A lone arginine is the only positively charged residue at this site on the target, an HMA domain-containing protein. The rest of the site consists of two cysteines, a tyrosine, a few acidic residues and many small glycines, alanines and serines.

Target sequence: MEHIEIRIDGMSCGGCVASVTRALQAVDGVKTVSVTLDPPQARVDFDAADTDAAEIERAVEDAGYDVIR

Starting minibinder, 94 residues: SRFVDDSVEIMRKLLRLYKEGKIKKSEAHSSFWESAEEPTENYKDENGGMSDEEAEELRLRVHEAFVKYLKQAKYKSEEELLELFRKKVEEILQ

This is the structural model for those sequences.
């Protein structure tokens, strides 16, 4: 079980939190998702056999938000 | 109902402000979310079988479309984006 914390730009409202949460929950191998606005980030636990950090970050970007590195 | 027209008008206003550099992406996202409450509630009222949960899902789906198309503002004209958004909102209501 691996963990990543992703800082996200453009996320400022409850709809944003819900959208990012839904997008990340849809990724095969993601086990838990916690999205916050203060700070604006997603905390994700995942199974490295099924996914990786790059795929998870792409899901955030595909939802219309920007990953801050 | 006029849900589609109201949603498109919100997008038109925010897209113009965004392209003009008057608001940031995050401000556009939160403003759309907040502004979509009234059209969503009007639609729920006009469709008496709709639960609070179904109305919130509608608002969320329309907001998701807004966020995705706003990201394309760099590559597409206002007219293209509004037409794509209108078609998506119409699809969501089907």
């Amino acid at each position: 079980m691996e963990h990543i914390e992703i800082r996200i730009d453009g996320m400022s409202c409850g709809g944003c939190v819900a959208s990012v949460t839904r997008a990340l929950q849809a990724v095969d191998g993601v086990k838990t998702v916690s999205v916050t606005l203060d700070p604006p980030q997603a905390r994700v636990d995942f199974d490295a056999a099924d996914t990786d950090a790059a795929e998870i970050e792409r899901a955030v970007e595909d939802a219309g938000y920007d990953v801050i590195r | 109902s006029r849900f589609v027209d109201d949603s498109v008008e919100i997008m038109r206003k925010l897209l113009r402000l965004y392209k003009e550099g008057k608001i940031k992406k995050s401000e556009a996202h939160s403003s759309f979310w907040e502004s979509a409450e009234e059209p969503t509630e009007n639609y729920k009222d006009e469709n008496g079988g709709m639960s609070d949960e179904e109305a919130e899902e509608l608002r969320l789906r329309v907001h998701e479309a807004f966020v995705k198309y706003l990201k394309q503002a760099k590559y597409k004209s206002e007219e293209e984006l509004l037409e794509l958004f209108r078609k998506k909102v119409e699809e969501i209501l089907q």

All structures and binding effects here are computed predictions, with no experimental measurement behind them.

The binder meets the target with two helices. From helix 2, Lys25 forms a salt bridge with target Asp66, while Ser26, His29, Ser30 and Trp33 cover the target's stretch from Gly10 to Gly15. From helix 3, Glu57 and Glu64 pair with target Arg22, and Leu60 and His63 lie against the helix that carries it. Binder Val67, Lys68 and Lys71 reach the region around target Gly64. Each mutant is built on the working design, the best one so far, and compared with it.

## Mutant 1

The substitution p.Glu64Trp is predicted to be very harmful. In helix 3, binder Glu64 rests against target Ser19, hydrogen-bonds to it and forms a salt bridge with target Arg22. With tryptophan, the binder can no longer be placed reliably on the target. Lost charge and added bulk may both contribute.

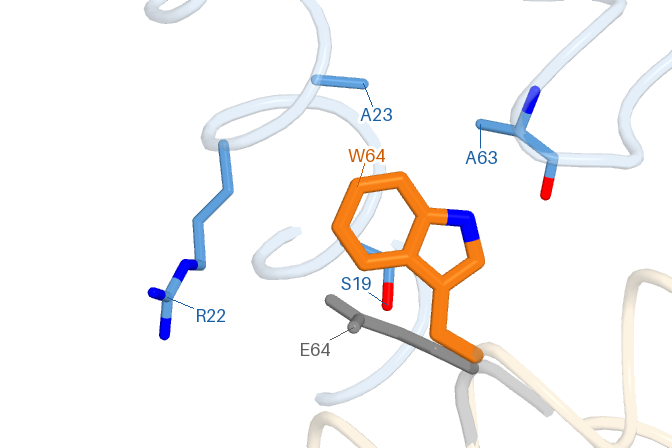
The p.Glu64Trp site, with the old side chain in gray, the new one in orange, and target Ser19, Arg22, Ala23 and Ala63 in blue. Here and below, any dashes link polar atoms that lie close in one sampled model; some don't hold up in repeat predictions, and the text doesn't count them.

## Mutant 2

With p.Val67Ile, computed binding goes down sharply. This helix 3 residue still touches target Gly64 and Tyr65, but binder His63 loses target Cys16, and binder Lys68 loses target Ala63. In this setting, one extra carbon may be enough to shift the helix.

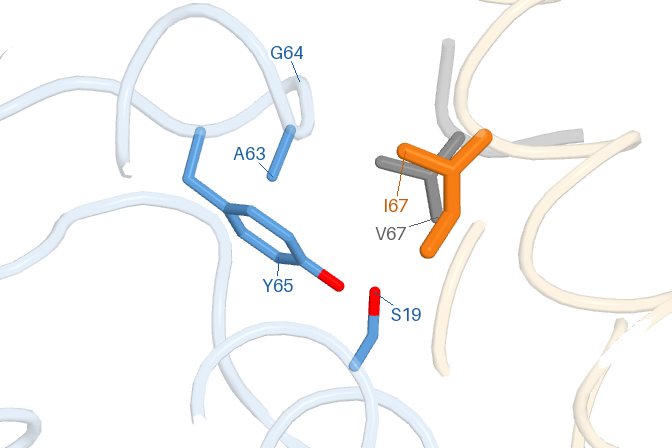
Binder p.Val67Ile beside target Ser19, Ala63, Gly64 and Tyr65.

## Mutant 3

In helix 2, p.Ser30Ile scores below the working design. Isoleucine lies against target Ser12 just as serine does, and binder His29 gains a contact with target Cys16. The contacts offer no clear reason for the decline.

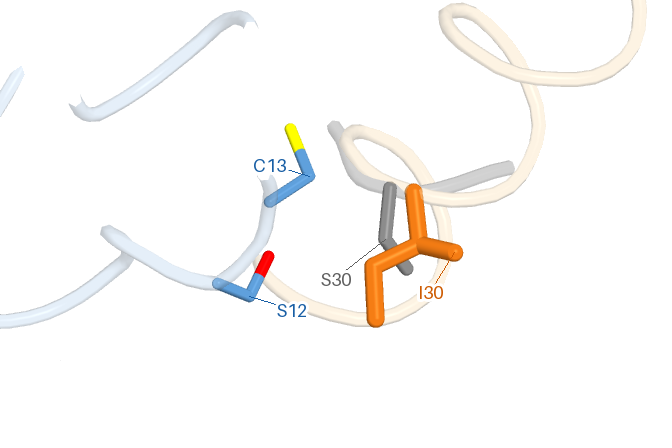
Target Ser12 and Cys13 next to binder p.Ser30Ile.

## Mutant 4

The substitution p.Glu64Leu is expected to hurt badly. Leucine is fairly close to glutamate in size, but it can neither pair with target Arg22 nor hydrogen-bond to target Ser19, and no dependable complex emerges. Bulk alone therefore seems unlikely to explain the tryptophan result.

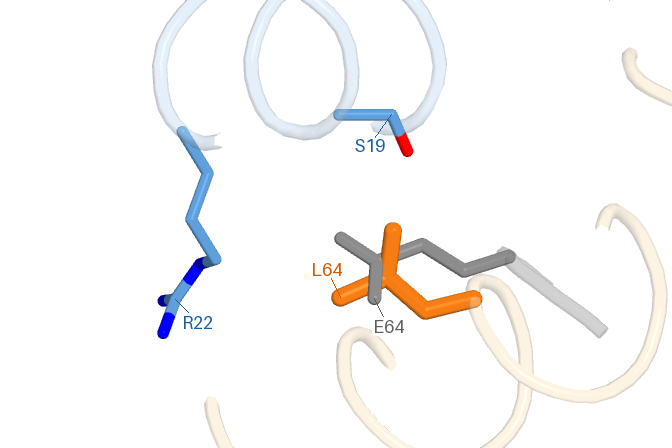
Binder p.Glu64Leu with target Ser19 and Arg22.

## Mutant 5

Together, p.Lys25Ala + p.Ser30Gln leave computed binding about unchanged. In helix 2, Ala25 gives up the salt bridge to target Asp66, while the longer Gln30 touches target Cys13 in place of Ser12. Both substitutions could be harmless, or their effects could cancel. The starting sequence remains the working design.

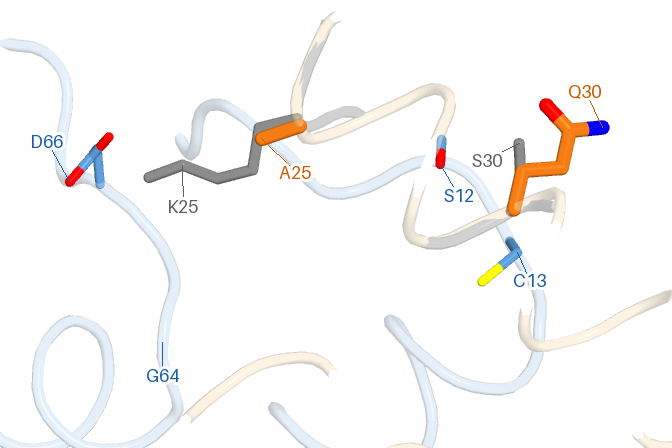
Binder p.Lys25Ala + p.Ser30Gln with target Ser12, Cys13, Gly64 and Asp66.

## Mutant 6

On its own, p.Val67Leu scores far below the working design. Valine sits against target Gly64 and Tyr65, whereas the leucine mutant yields no trustworthy bound structure. As with isoleucine, a larger side chain seems hard to accommodate in the present interface.

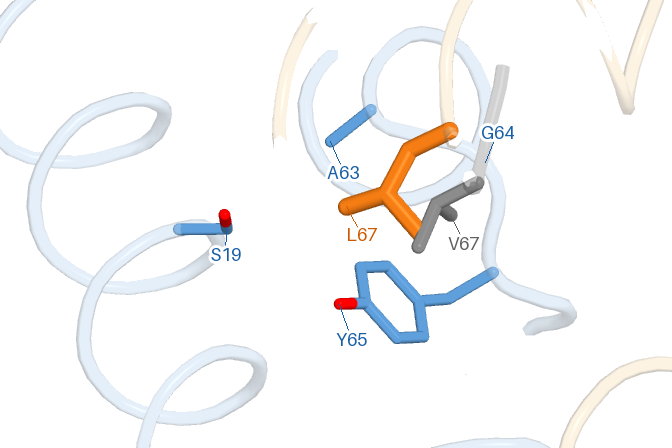
Binder p.Val67Leu near target Ser19, Ala63, Gly64 and Tyr65.

## Mutant 7

With p.His63Phe in helix 3, computed binding goes up. Phenylalanine keeps histidine's contacts with target Gly15 and Cys16 and also reaches Cys13, although binder Glu64 loses its hydrogen bond to target Ser19. A nonpolar ring probably suits this patch of cysteines and exposed glycine backbone better than a polar imidazole does. Phe63 enters the working design.

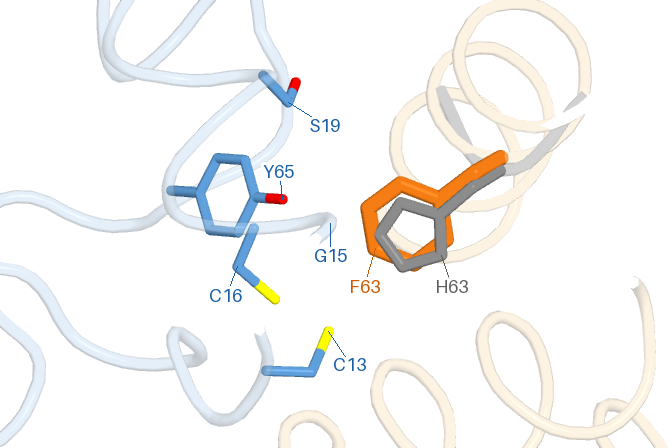
Binder p.His63Phe among target Cys13, Gly15, Cys16, Ser19 and Tyr65.

## Mutant 8

The pair p.Ala36Ser + p.Val67Leu scores above the working design. Binder position 36, in helix 2, has no lasting target contact before or after. Leu67 keeps target Tyr65 but leaves Gly64. Target Ser19 now touches binder Phe63 instead of Glu64, and binder Lys71 loses its hydrogen bond to the backbone of target Glu61.

The same leucine is predicted to be very harmful in mutant 6, so its effect appears to depend on context. Phe63, Ser36 or both could make the difference, and neither new substitution can be credited alone. Both are carried forward.

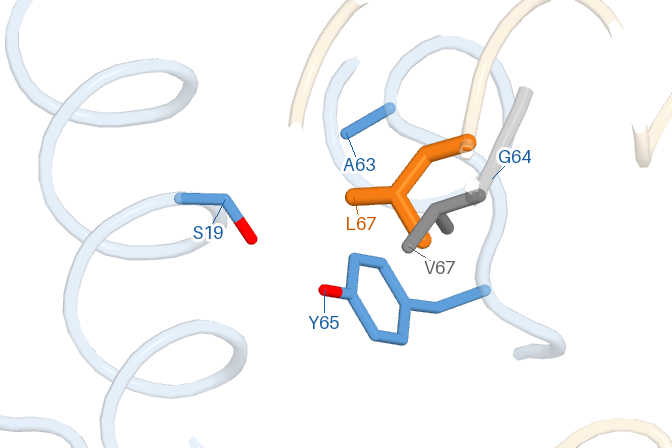
Target Ser19, Ala63, Gly64 and Tyr65 around binder p.Val67Leu.

## Mutant 9

The substitution p.Ser30Phe is predicted to be helpful. By now binder Ser30 only grazes target Ser12 and Cys13, whereas phenylalanine settles against Ser12. Given the isoleucine result, hydrophobicity alone is an unlikely explanation. A flat ring may fit this loop better than a side chain branched close to the backbone. Phe30 joins the working design.

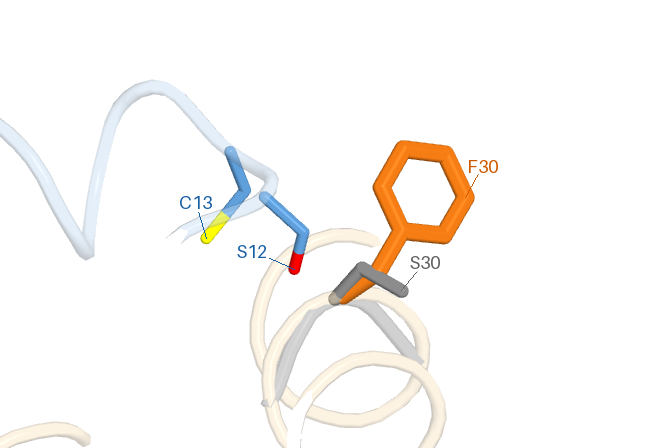
Binder p.Ser30Phe beside target Ser12 and Cys13.

## Mutant 10

With p.Lys25Arg + p.Lys68Pro, computed binding goes down steeply. Arg25 keeps the salt bridge to target Asp66, and binder position 68 has no persistent partner either way. Binder Ser26 and His29 lose their hydrogen bonds to target Ser12 and Gly10, binder Leu67 moves from target Tyr65 to Gly64, and binder Phe30 gains target Cys13. Proline may distort helix 3, but this pair cannot separate the two effects.

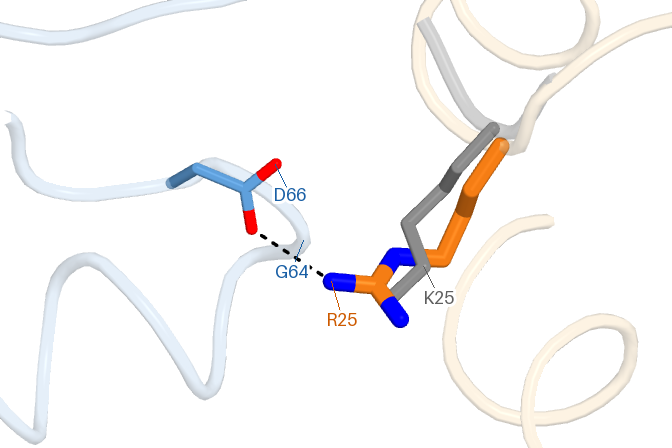
Binder p.Lys25Arg near target Gly64 and Asp66, with the old binder laid onto the new pose.

## Mutant 11

In helix 3, p.Arg61Asp is expected to hurt a great deal. Binder Arg61 only brushes target Arg22, and aspartate forms a salt bridge with it. However, binder Glu57 loses its own bridge to that arginine, while binder Glu64 regains contact with target Ser19. The new pair thus replaces an existing one, and a third acid between Glu57 and Glu64 may crowd too much negative charge onto the helix.

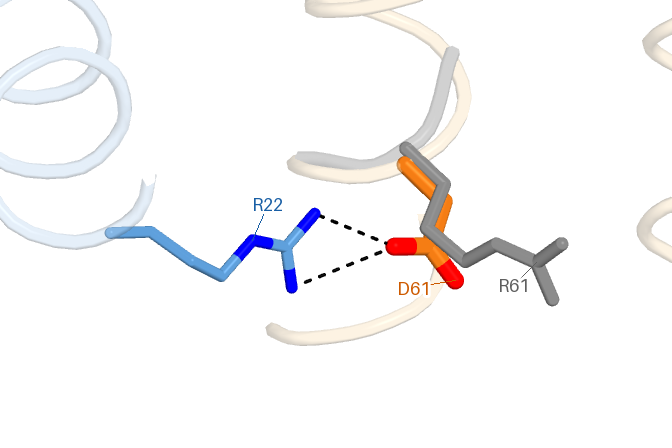
Binder p.Arg61Asp opposite target Arg22.

## Mutant 12

The p.Phe63Leu mutant scores far below the working design. Phenylalanine spans target Cys13, Gly15, Cys16 and Ser19, but leucine reaches only Gly15, and binder Phe30 also loses target Ser12. New contacts from binder Leu60 to target Gly15 and from binder Glu64 to target Ser19, including a hydrogen bond, do not compensate. The patch seems to need a broad ring as well as a nonpolar one.

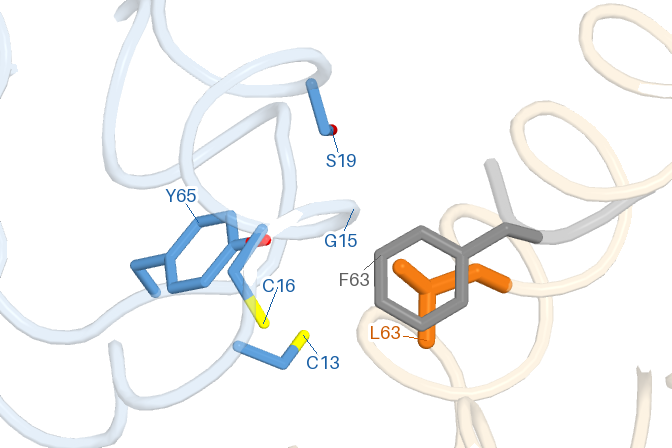
Target Cys13, Gly15, Cys16, Ser19 and Tyr65 around binder p.Phe63Leu.

## Mutant 13

Taken alone, p.Lys68Pro is predicted to be very harmful. Neither residue holds a target contact, yet binder Ser26 loses target Gly10 and Ser12, and binder His29 loses its hydrogen bond to Gly10. Binder Phe30 and Leu67 pick up target Cys13 and Gly64, respectively. Proline lacks the backbone NH that a helix uses for hydrogen bonding, so a distortion in helix 3 plausibly changes how helix 2 sits. This could account for much of the decline in mutant 10.

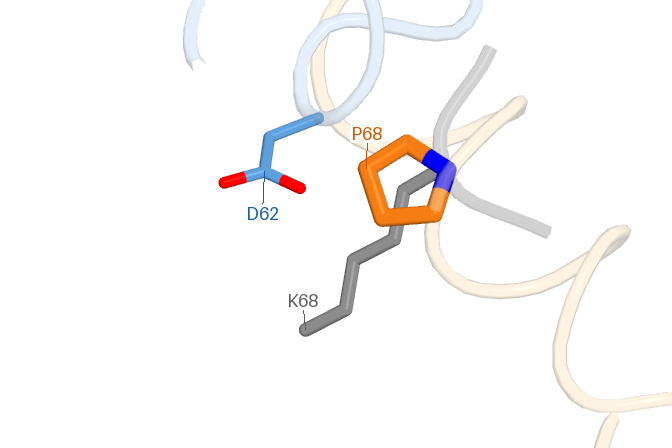
Binder p.Lys68Pro with target Asp62.

## Mutant 14

With p.Glu64Asp, computed binding goes down markedly. Binder Glu64 pairs with target Arg22, but the aspartate mutant has no reliable placement on the target. The charge is the same and the side chain is one carbon shorter, which suggests that reach matters. Aspartate's weaker preference for helices may add to the cost.

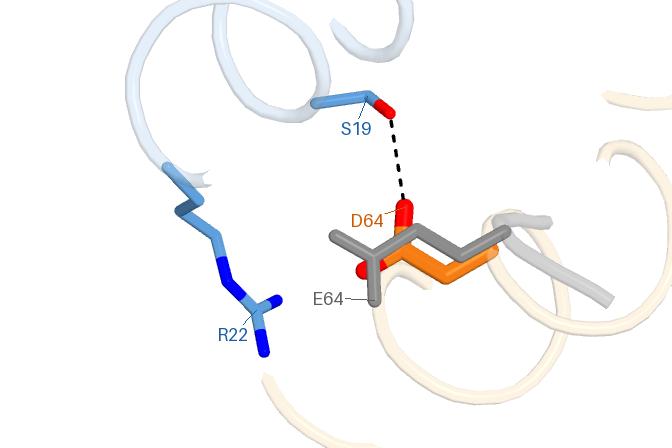
Target Ser19 and Arg22 near binder p.Glu64Asp.

## Mutant 15

In helix 2, p.His29Leu is expected to hurt. Histidine touches target Gly10 and Tyr65 and hydrogen-bonds to the Gly10 backbone. Leucine keeps Tyr65 but trades Gly10 for Cys16. Binder Lys25 and Phe30 gain backbone-mediated hydrogen bonds with target Gly64 and Ser12, and target Ser19 passes from binder Phe63 to Glu64. Histidine's polar link to the loop appears to be worth more than these replacements.

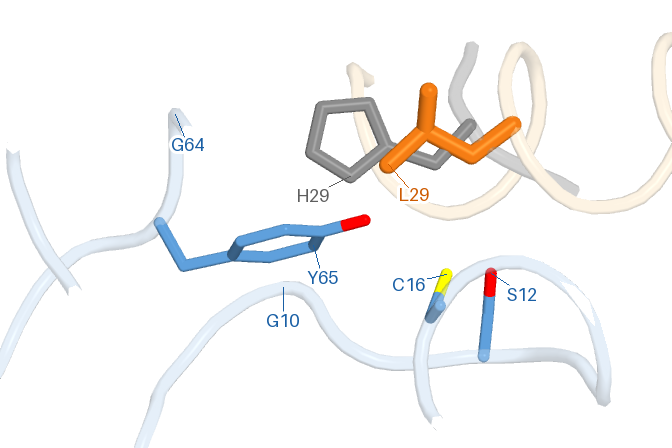
Binder p.His29Leu among target Gly10, Ser12, Cys16, Gly64 and Tyr65.

## Mutant 16

By itself, p.Lys25Arg scores below the working design. The salt bridge with target Asp66 persists, and binder Lys71 recovers its hydrogen bond to the backbone of target Glu61. These contacts leave the result unexplained.

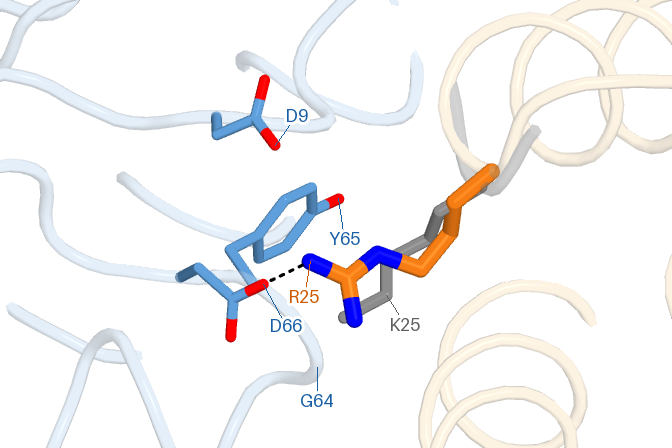
Binder p.Lys25Arg with target Asp9, Gly64, Tyr65 and Asp66.

## Mutant 17

The combination p.Lys25Arg + p.Ser26Ala is predicted to be harmful. Like serine, binder Ala26 touches target Gly10 and makes a backbone hydrogen bond to target Ser12, so these contacts need no hydroxyl at position 26. Binder Arg25 and Lys71 behave as in mutant 16. Because arginine alone gives a similar outcome, there is no clear evidence against alanine.

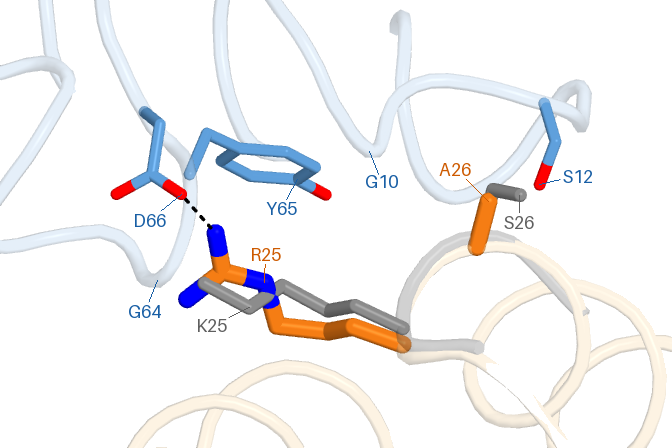
Binder p.Lys25Arg + p.Ser26Ala with target Gly10, Ser12, Gly64, Tyr65 and Asp66.

## Mutant 18

With p.Glu64Met, computed binding goes down. Methionine lies against target Ser19 and Arg22 but cannot form glutamate's salt bridge, and binder Leu60 loses its contact with that arginine. The penalty is milder than for tryptophan, leucine or aspartate, though the first two are made on the starting sequence. A long, unbranched chain may preserve part of glutamate's fit.

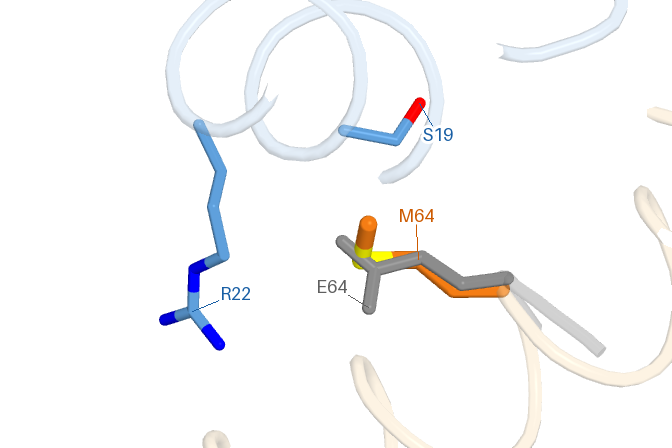
Binder p.Glu64Met beside target Ser19 and Arg22.

## Mutant 19

In helix 3, p.Leu60Met scores far below the working design. Both side chains touch target Ala18, Ser19 and Arg22, so the contacts do not account for the drop. Leucine's branched shape may fit more snugly, or flexible methionine may cost more to hold in place.

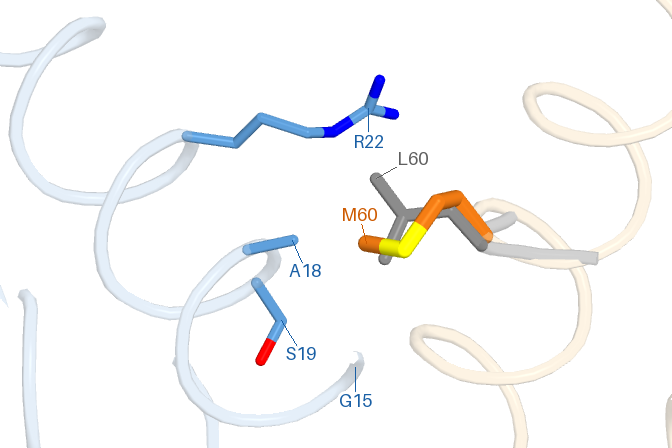
Target Gly15, Ala18, Ser19 and Arg22 around binder p.Leu60Met.

## The resulting design

The best design is mutant 9, which carries p.Ser30Phe + p.Ala36Ser + p.His63Phe + p.Val67Leu. It scores far above the starting binder, and its interface is predicted with confidence.

Final sequence: SRFVDDSVEIMRKLLRLYKEGKIKKSEAHFSFWESSEEPTENYKDENGGMSDEEAEELRLRVFEAFLKYLKQAKYKSEEELLELFRKKVEEILQ

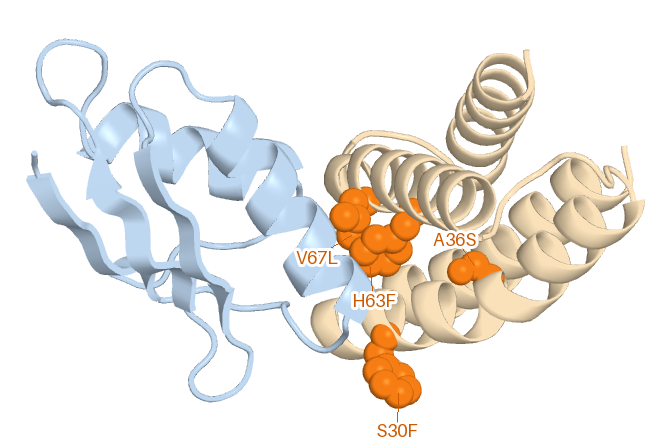
The whole final complex, with the target in pale blue, the binder in pale orange and the side chains that differ from the start as orange spheres.

## What this target wants

The predictions favor aromatic rings over the target's small residues. Binder Phe63 covers target Cys13, Gly15, Cys16 and Ser19, and binder Phe30 rests on target Ser12. Binder Trp33 also covers target Cys13 to Gly15, although no mutant tests it. Leucine is preferred to methionine at binder position 60. Leu67, against target Tyr65, is supported only in the company of binder Phe63 and Ser36.

Around this core, the predictions favor polar residues with suitable reach. Glutamate at binder position 64 outperforms every replacement tried, and it shares target Arg22 with binder Glu57. Histidine at position 29 supplies a hydrogen bond to the backbone of target Gly10. Lysine is preferred to arginine at position 25, though its bridge to target Asp66 may be dispensable.

The changes to avoid are proline within helix 3, aspartate at binder position 61, leucine in place of the rings at 29 and 63, isoleucine at 30 or 67 (both tried only on the starting binder), and a shorter or uncharged side chain at 64. Keeping or adding a contact does not guarantee better predicted binding, so each substitution is best judged together with its effect on the rest of the interface.